# Engineering a nanobody against a DUF4440 protein

The target is a bacterial protein containing a DUF4440 domain. Its binding site is a largely helical surface, rich in acidic and amide side chains, with contributions from nearby loops and strands.

Target sequence: MELTQYTDEQLWEIGNALMDNLMQASTEIDHQSHVQDFTQRLSDIVQPEYFERVVKKYQQEKGLFTARTPVDIFRRESSVAFVWKQGFSLAKGEFVAEMVMMKVDGRWLVDHAAVF

Starting nanobody sequence: QVQLVESGGALVQPGGSLRLSCAASGFTFGFSYMRWYRQAPGKEREWVAAIIIAIGNTTYEDSVKGRFTISRDDARNTVYLQMNSLKPEDTAVYYCAATARYKGRGGYTLPLNKHWGQGTQVTVSS

Here is the predicted structure of the unmutated complex.
């Protein structure tokens, strides 16, 4: 994969598009849409029953996602990591949102995503 | 105000083809993603295909892979669903949905707004 052909702005646009989708699908408790752009490795981890359990728990405890603010971008040899600040509607303070993407067979795929 | 209008639904015979259109208005073409859903009588609405507009990623439900293709025309703010090798099981009202991409000052993102069309009927029958 040739990361040097992309500007930081282009990588942020791609990363935000992937993160927007997976987070909105999480809010909607829509597993199929949530994992639509995951690597096979991540899809094998994030199964429907696990996904629903995690989502229902955080929605009960913290509510819905609110503003997501970019913090930084990290280029690796073959992947890109992103960090955001993340808010929730029923929780005080700032949380960490993170995601790793890589290009697999011409497609940008998500290989890691978490909010804590 | 965002509007999505589906068109192209028709009665077709098994094995036939049909192209659905979802024309978007009231926004700059830049939604984070657009999806096709379908709902057969007595069933829940199910996901069919998706495209992330900004990056062109496409994804399909297993039963339509190789038969359906989602595409876009940026000049017309339109997303298409090309449906080939149609089966009676594909009979449904087809809906498009779009989720607006946030473009805010300072780069932060707010919760996305989801918009639905009114649907177009596809009937596959002899």
């Amino acid at each position: 994969m040739e990361l040097t052909q992309y500007t930081d702005e282009q990588l942020w646009e791609i990363g935000n598009a992937l993160m927007d989708n997976l987070m909105q699908a999480s809010t909607e408790i829509d597993h199929q849409s949530h994992v639509q752009d995951f690597t096979q490795r991540l899809s094998d981890i994030v199964q429907p029953e696990y996904f629903e359990r995690v989502v229902k728990k955080y929605q009960q405890e913290k509510g819905l996602f609110t503003a997501r603010t970019p913090v930084d971008i990290f280029r690796r040899e073959s992947s890109v990591a992103f960090v955001w600040k993340q808010g929730f509607s029923l929780a005080k303070g700032e949380f960490v949102a993170e995601m790793v993407m890589m290009k697999v067979d011409g497609r940008w795929l998500v290989d890691h995503a978490a909010v804590f | 105000q965002v509007q999505l209008v589906e068109s192209g639904g028709a009665l077709v015979q098994p094995g036939g083809s049909l192209r659905l259109s979802c024309a978007a208005s009231g926004f700059t073409f830049g939604f984070s993603y657009m999806r096709w859903y379908r709902q057969a009588p007595g069933k829940e609405r199910e996901w069919v295909a998706a495209i992330i507009i900004a990056i062109g990623n496409t994804t399909y439900e297993d039963s339509v892979k190789g038969r359906f293709t989602i595409s876009r025309d940026d000049a017309r703010n339109t997303v298409y669903l090309q449906m080939n090798s149609l089966k009676p099981e594909d009979t449904a009202v087809y809906y498009c949905a779009a989720t607006a991409r946030y473009k805010g000052r300072g780069g932060y993102t707010l919760p996305l707004n989801k918009h639905w069309g009114q649907g177009t009927q596809v009937t596959v029958s002899s």

Numbering runs sequentially along each chain, without an antibody numbering scheme. All structures here are predicted, and the binding outcomes are computed from them rather than measured. Each mutant is built on and compared with the baseline, the best design so far.

## The CDR2 and CDR1 contacts

The first substitution is Asn57→Gln in CDR2, where the asparagine hydrogen-bonds to target Asp37 and the backbone of target Trp108. Following this change, predicted binding is enhanced, and the mutant becomes the baseline. Gln57 keeps the backbone bond and also packs against target Arg107 and Trp108, probably because its extra methylene gives it more reach.

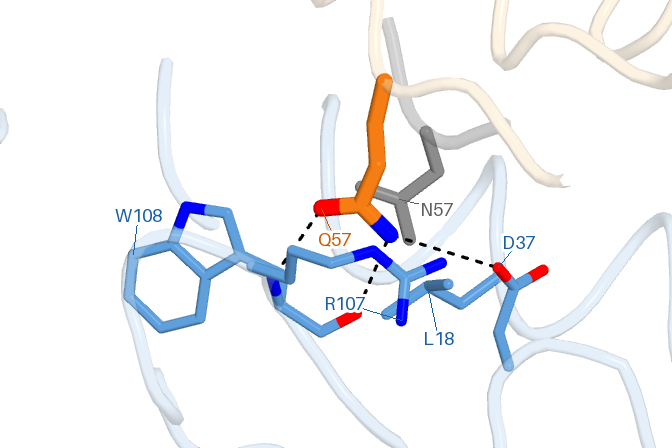
Asn57→Gln, with the old side chain in gray, the new one in orange, and target Leu18, Asp37, Arg107 and Trp108 in blue. These views use one predicted model apiece and draw its polar contacts as dashes; the text follows the consensus of the predictions, so the two can differ.

Ser32→Gly/Tyr33→Gly removes two CDR1 side chains. The serine hydrogen-bonds to target Asp20, while the tyrosine bonds to target Asp37 and lies against Asn21 and Gln36. If the binder undergoes these substitutions, its complex is predicted to form about as readily, so the baseline stands. Neither glycine holds a contact, but binder Tyr37 gains hydrogen bonds to target Asp30 and Ser33, which may offset the loss.

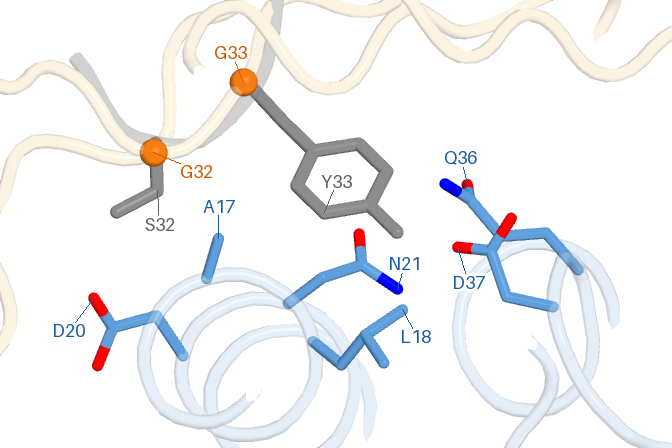
Ser32→Gly/Tyr33→Gly beside target Asp20, Asn21, Gln36 and Asp37.

Tyr33→Ile/Ala54→Val/Pro111→Gln replaces the same tyrosine, an alanine resting on target Glu13 and a proline resting on target Thr66. The modelled interaction gains strength over the baseline, and all three substitutions are carried forward. Ile33 still packs against target Asn21, whereas Val54 and Gln111 only graze the target. Binder Tyr37 again bonds to target Asp30 and Ser33. A compact residue at binder position 33 may allow those bonds while supplying packing that glycine cannot, although its effect is not isolated.

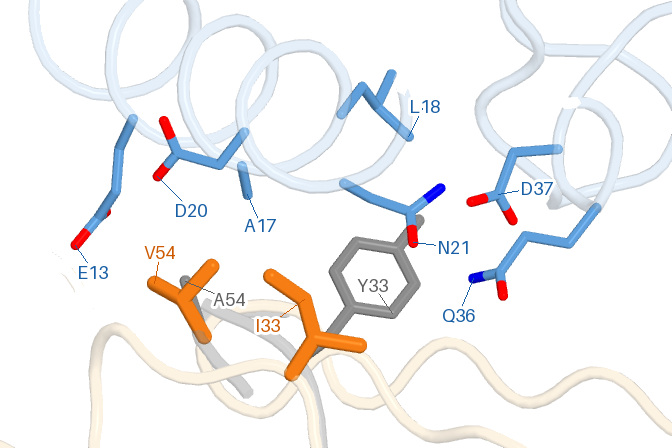
Tyr33→Ile/Ala54→Val with target Glu13, Ala17, Asn21, Gln36 and Asp37.

Here Thr58→Asn is examined, at a residue whose backbone hydrogen-bonds to target Arg107. Predicted binding is diminished by it, and the threonine stays. The backbone bond survives, so the contacts do not explain the loss.

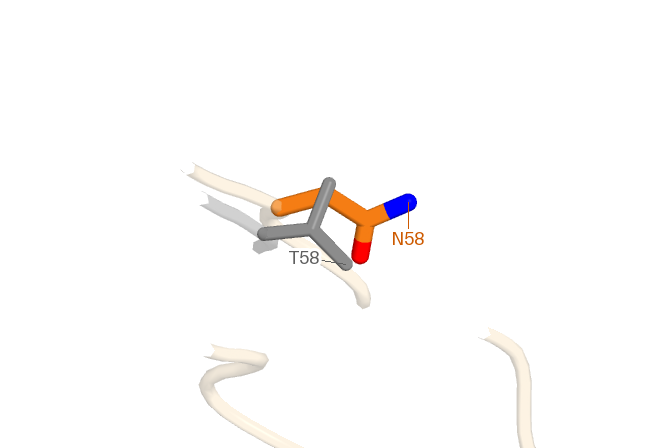
Thr58→Asn, with no target residue near enough to draw.

## Across the three loops

In Arg35→Thr/Gln57→Thr/Gly106→Glu, the original arginine hydrogen-bonds to target Asn21 and Ser33, the glutamine engages target Asp37, Arg107 and Trp108, and the glycine brushes target Thr69. Against the baseline, this mutant is predicted to be a far poorer binder and is discarded. It cannot be placed reliably on the target. Threonine may be too short to make the polar contacts at either position.

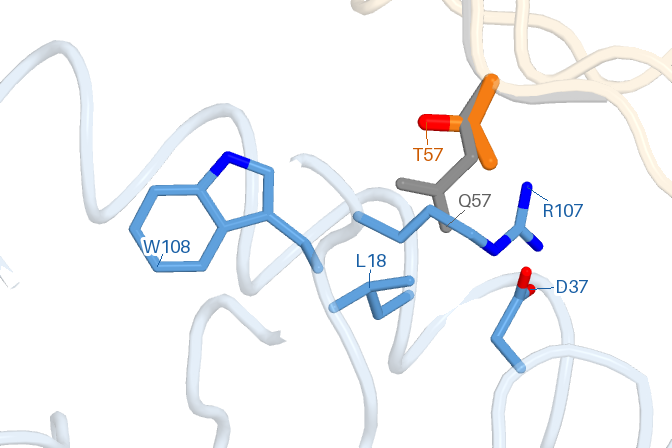
Gln57→Thr superimposed on the baseline pose, with target Leu18, Asp37, Arg107 and Trp108.

Thr99→Ile/Lys114→Ser alters CDR3, where the threonine touches target Gln24 and the lysine forms salt bridges with target Glu28 and Asp30. After these substitutions, the computed affinity is higher, and both are kept. Ile99 retains the Gln24 contact, Ser114 hydrogen-bonds to target Glu28, and binder Leu112 gains packing against target Asp20. Exposed salt bridges often contribute little once desolvation is paid for, so better packing may outweigh their loss.

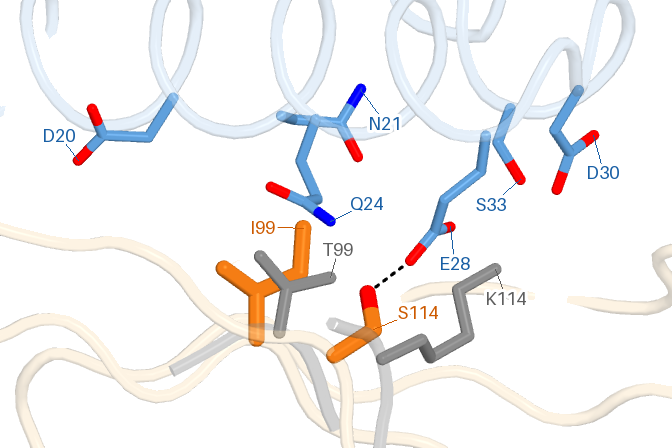
Thr99→Ile/Lys114→Ser near target Asp20, Gln24, Glu28 and Asp30.

Arg35→Lys/Gln57→Thr/Thr59→Ile changes three hydrogen-bonding residues. Their target partners are Asn21 for the arginine, Asp37 and Trp108 for the glutamine, and Asp37 and Arg107 for the threonine. Following the exchange, predicted binding is greatly reduced, and the baseline is retained. No dependable binding geometry emerges. Gln57→Thr is shared with the earlier large loss, which makes it a suspect without clearing the other substitutions.

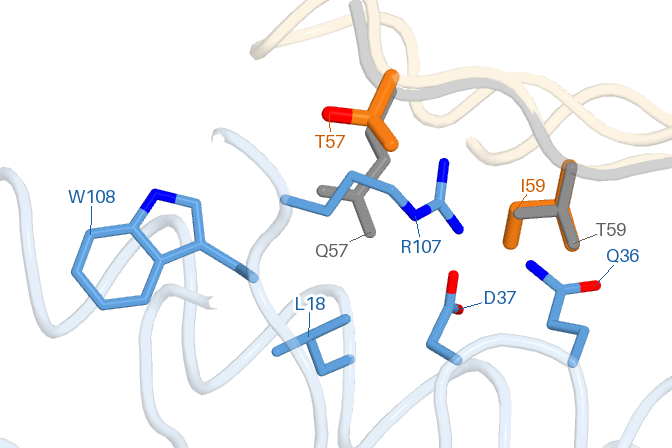
Gln57→Thr/Thr59→Ile overlaid on the baseline pose, with target Gln36, Asp37, Arg107 and Trp108.

Ile52→Thr/Val54→Tyr/Thr58→Leu replaces two residues in only light contact with the target, along with the threonine whose backbone bonds to target Arg107. With these changes the complex is expected to form about as readily, and they are not adopted. Thr52 remains peripheral, Tyr54 lies against target Glu13 and Ile14, and Leu58 preserves the backbone bond. These positions seem to allow some variety, though gains and losses could be cancelling.

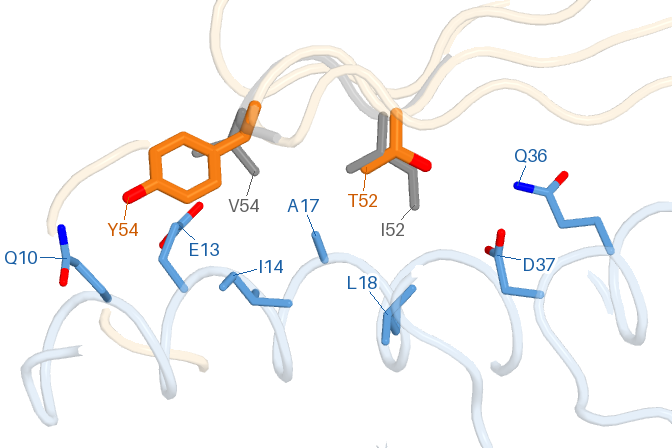
Ile52→Thr/Val54→Tyr with target Glu13, Ile14, Ala17, Gln36 and Asp37.

Val54→Glu/Gln57→Trp/Leu112→Arg affects the valine near target Glu13, the glutamine bridging target Asp37 and Trp108, and the leucine on target Asp20. The modelled interaction loses much of its strength, and the baseline stays. With no reliable complex to inspect, plausible causes include crowding by the tryptophan and repulsion between Glu54 and target Glu13.

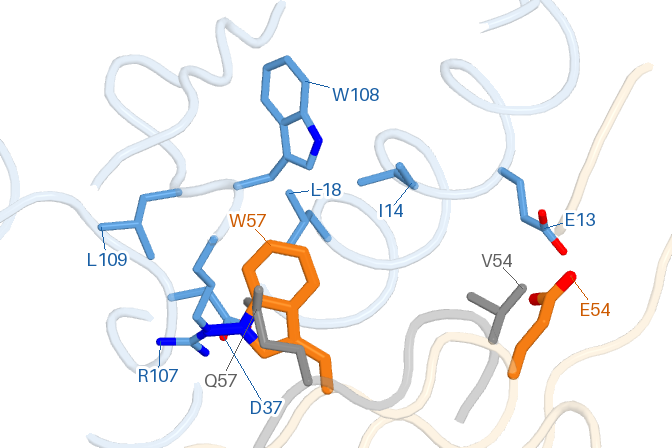
Val54→Glu/Gln57→Trp with target Glu13, Ile14, Asp37, Arg107 and Trp108.

## The helical face

Next, Ile33→Tyr/Ser114→Asp is examined. The isoleucine packs against target Asn21, and the serine bonds to target Glu28. Predicted binding is sharply diminished, and the pair is rejected. The restored tyrosine hydrogen-bonds to target Gln36 and Asp37, but binder Arg35, Tyr37 and Gln57 each lose a hydrogen bond. Asp114 also brings its negative charge close to target Glu28. Repulsion and a disturbed polar network may both contribute.

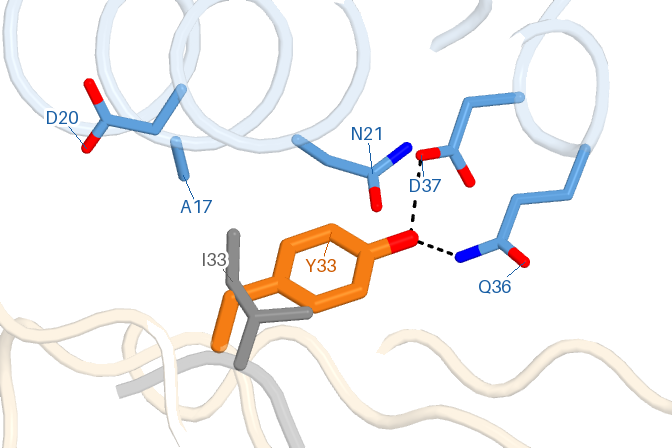
Ile33→Tyr among target Ala17, Asp20, Asn21, Gln36 and Asp37.

Ile55→Val/Leu112→Pro changes residues that rest on target Ile14 and Asp20, respectively. Against the baseline, the mutant is predicted to be a poorer binder and is set aside. Val55 still reaches Ile14, but Pro112 leaves Asp20 and merely skims target Gln24. That lost packing, or proline's restriction of the loop backbone, is a possible cause.

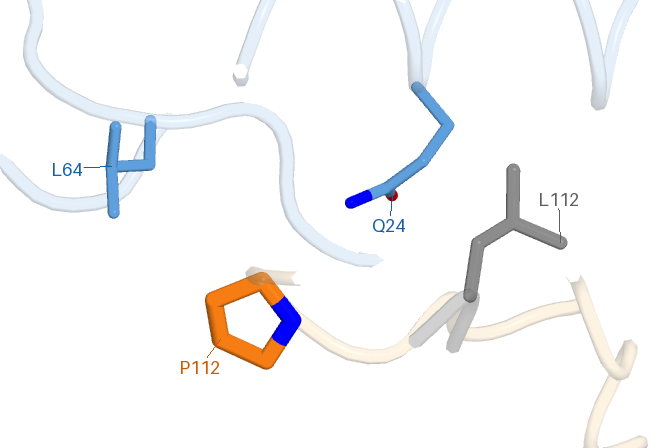
Leu112→Pro with target Gln24 and Leu64, the baseline binder superimposed on the mutant's pose.

In Phe31→Ile/Arg35→Lys, the phenylalanine has no persistent target contact, and the arginine hydrogen-bonds to target Asn21. After the exchange, the predicted affinity is higher, and this mutant becomes the baseline. Ile31 lightly touches target Glu13, while Lys35 bonds to both target Asn21 and Ser33. Binder Trp47 and Ile99 also gain contacts. Lysine's smaller charged group may fit this polar patch better, though the two substitutions are not tested separately.

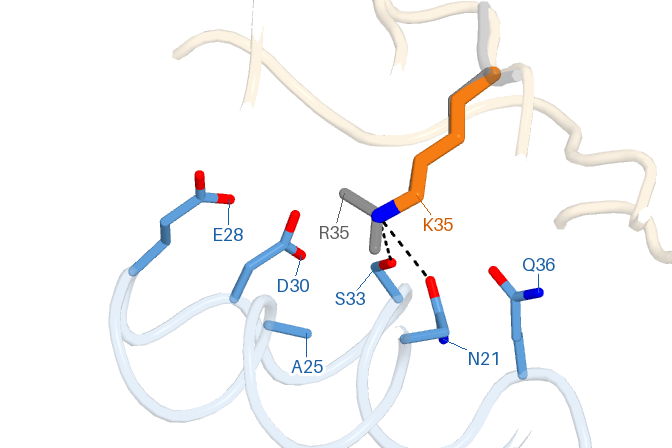
Arg35→Lys with target Asn21, Glu28, Asp30, Ser33 and Gln36.

## The target's loop and strand residues

Thr59→Ile/Leu110→Asn replaces a threonine that now packs against target Gln36 and a leucine with no lasting contact. Following these substitutions, computed binding is reduced, and neither is kept. Ile59 maintains the packing and Asn110 brushes target Thr66, so the contacts offer no clear explanation.

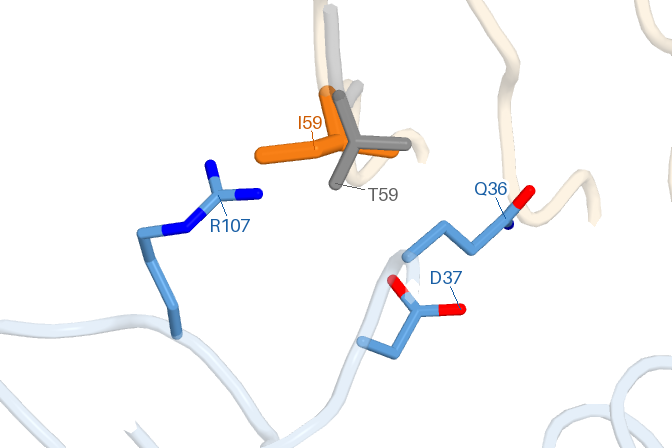
Thr59→Ile beside target Gln36, Asp37 and Arg107.

Gln57→Phe changes only the residue that packs against target Arg107 and Trp108 and bonds to Asp37 and the Trp108 backbone. If the binder undergoes this substitution, its complex is predicted to form far less readily, so glutamine remains. The nanobody docks differently, with Phe57 against target Gln60. A bulky ring unable to make glutamine's hydrogen bonds probably cannot support the original arrangement.

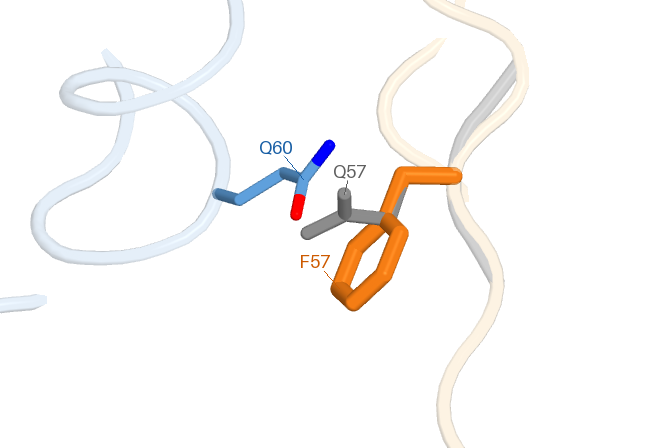
Gln57→Phe with target Gln60, the baseline binder overlaid on the mutant's pose.

Val54→Asn/Gln57→Tyr/Arg101→Leu replaces that glutamine, the valine on target Glu13, and an arginine that forms salt bridges with target Glu13 and Asp20. The modelled interaction is much weaker than that of the baseline, which is retained. No trustworthy placement is found. Tyrosine may fit as poorly as phenylalanine, and removing a positive charge from an acidic surface may add to the cost.

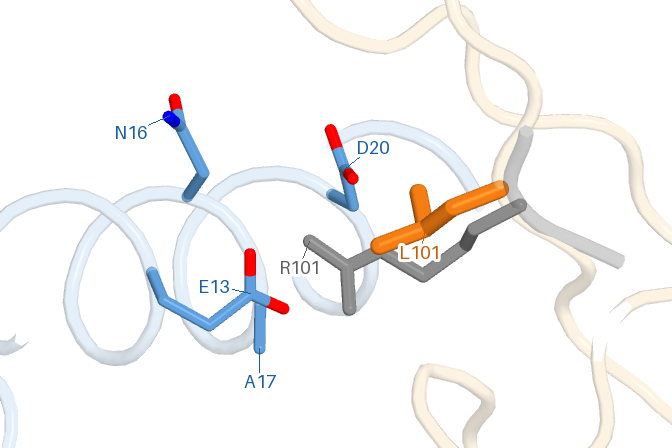
Arg101→Leu superimposed on the baseline pose, with target Glu13, Asn16, Ala17 and Asp20.

## The whole interface

The best design carries Phe31→Ile/Tyr33→Ile/Arg35→Lys/Ala54→Val/Asn57→Gln/Thr99→Ile/Pro111→Gln/Lys114→Ser. It is predicted to bind far better than the starting nanobody, and its interface is modelled with confidence.

Final sequence: QVQLVESGGALVQPGGSLRLSCAASGFTFGISIMKWYRQAPGKEREWVAAIIIVIGQTTYEDSVKGRFTISRDDARNTVYLQMNSLKPEDTAVYYCAAIARYKGRGGYTLQLNSHWGQGTQVTVSS

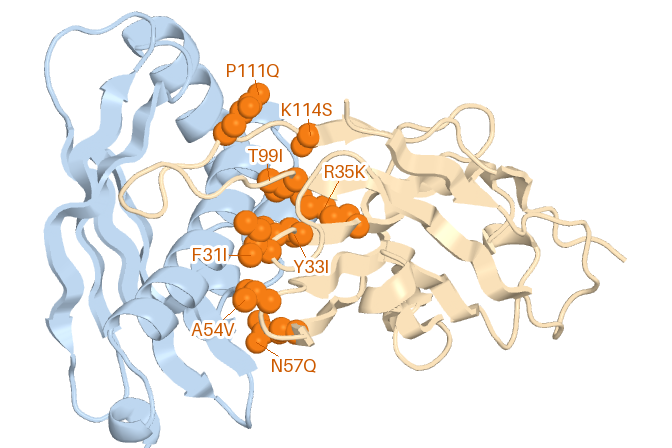
The final complex, with the target in pale blue, the binder in pale orange, and side chains that differ from the start as orange spheres.

The predictions most clearly favor glutamine at binder position 57, spanning target Asp37, Arg107 and Trp108. Along the helical face, they favor a binder that offers Lys35 to target Asn21 and Ser33, Arg101 to target Glu13 and Asp20, and a small, neutral Ser114 to target Glu28. Aliphatic side chains at binder positions 33, 54, 55, 99 and 112 supply packing, as does binder Tyr108, while framework Tyr37 and Trp47 add both packing and hydrogen bonds. Most of these preferences rest on combined substitutions or on modelled contacts alone.

The predictions disfavor aromatic residues or threonine at binder position 57, and asparagine at 58. Less certainly, they argue against an acid at 114, proline at 112 and isoleucine at 59.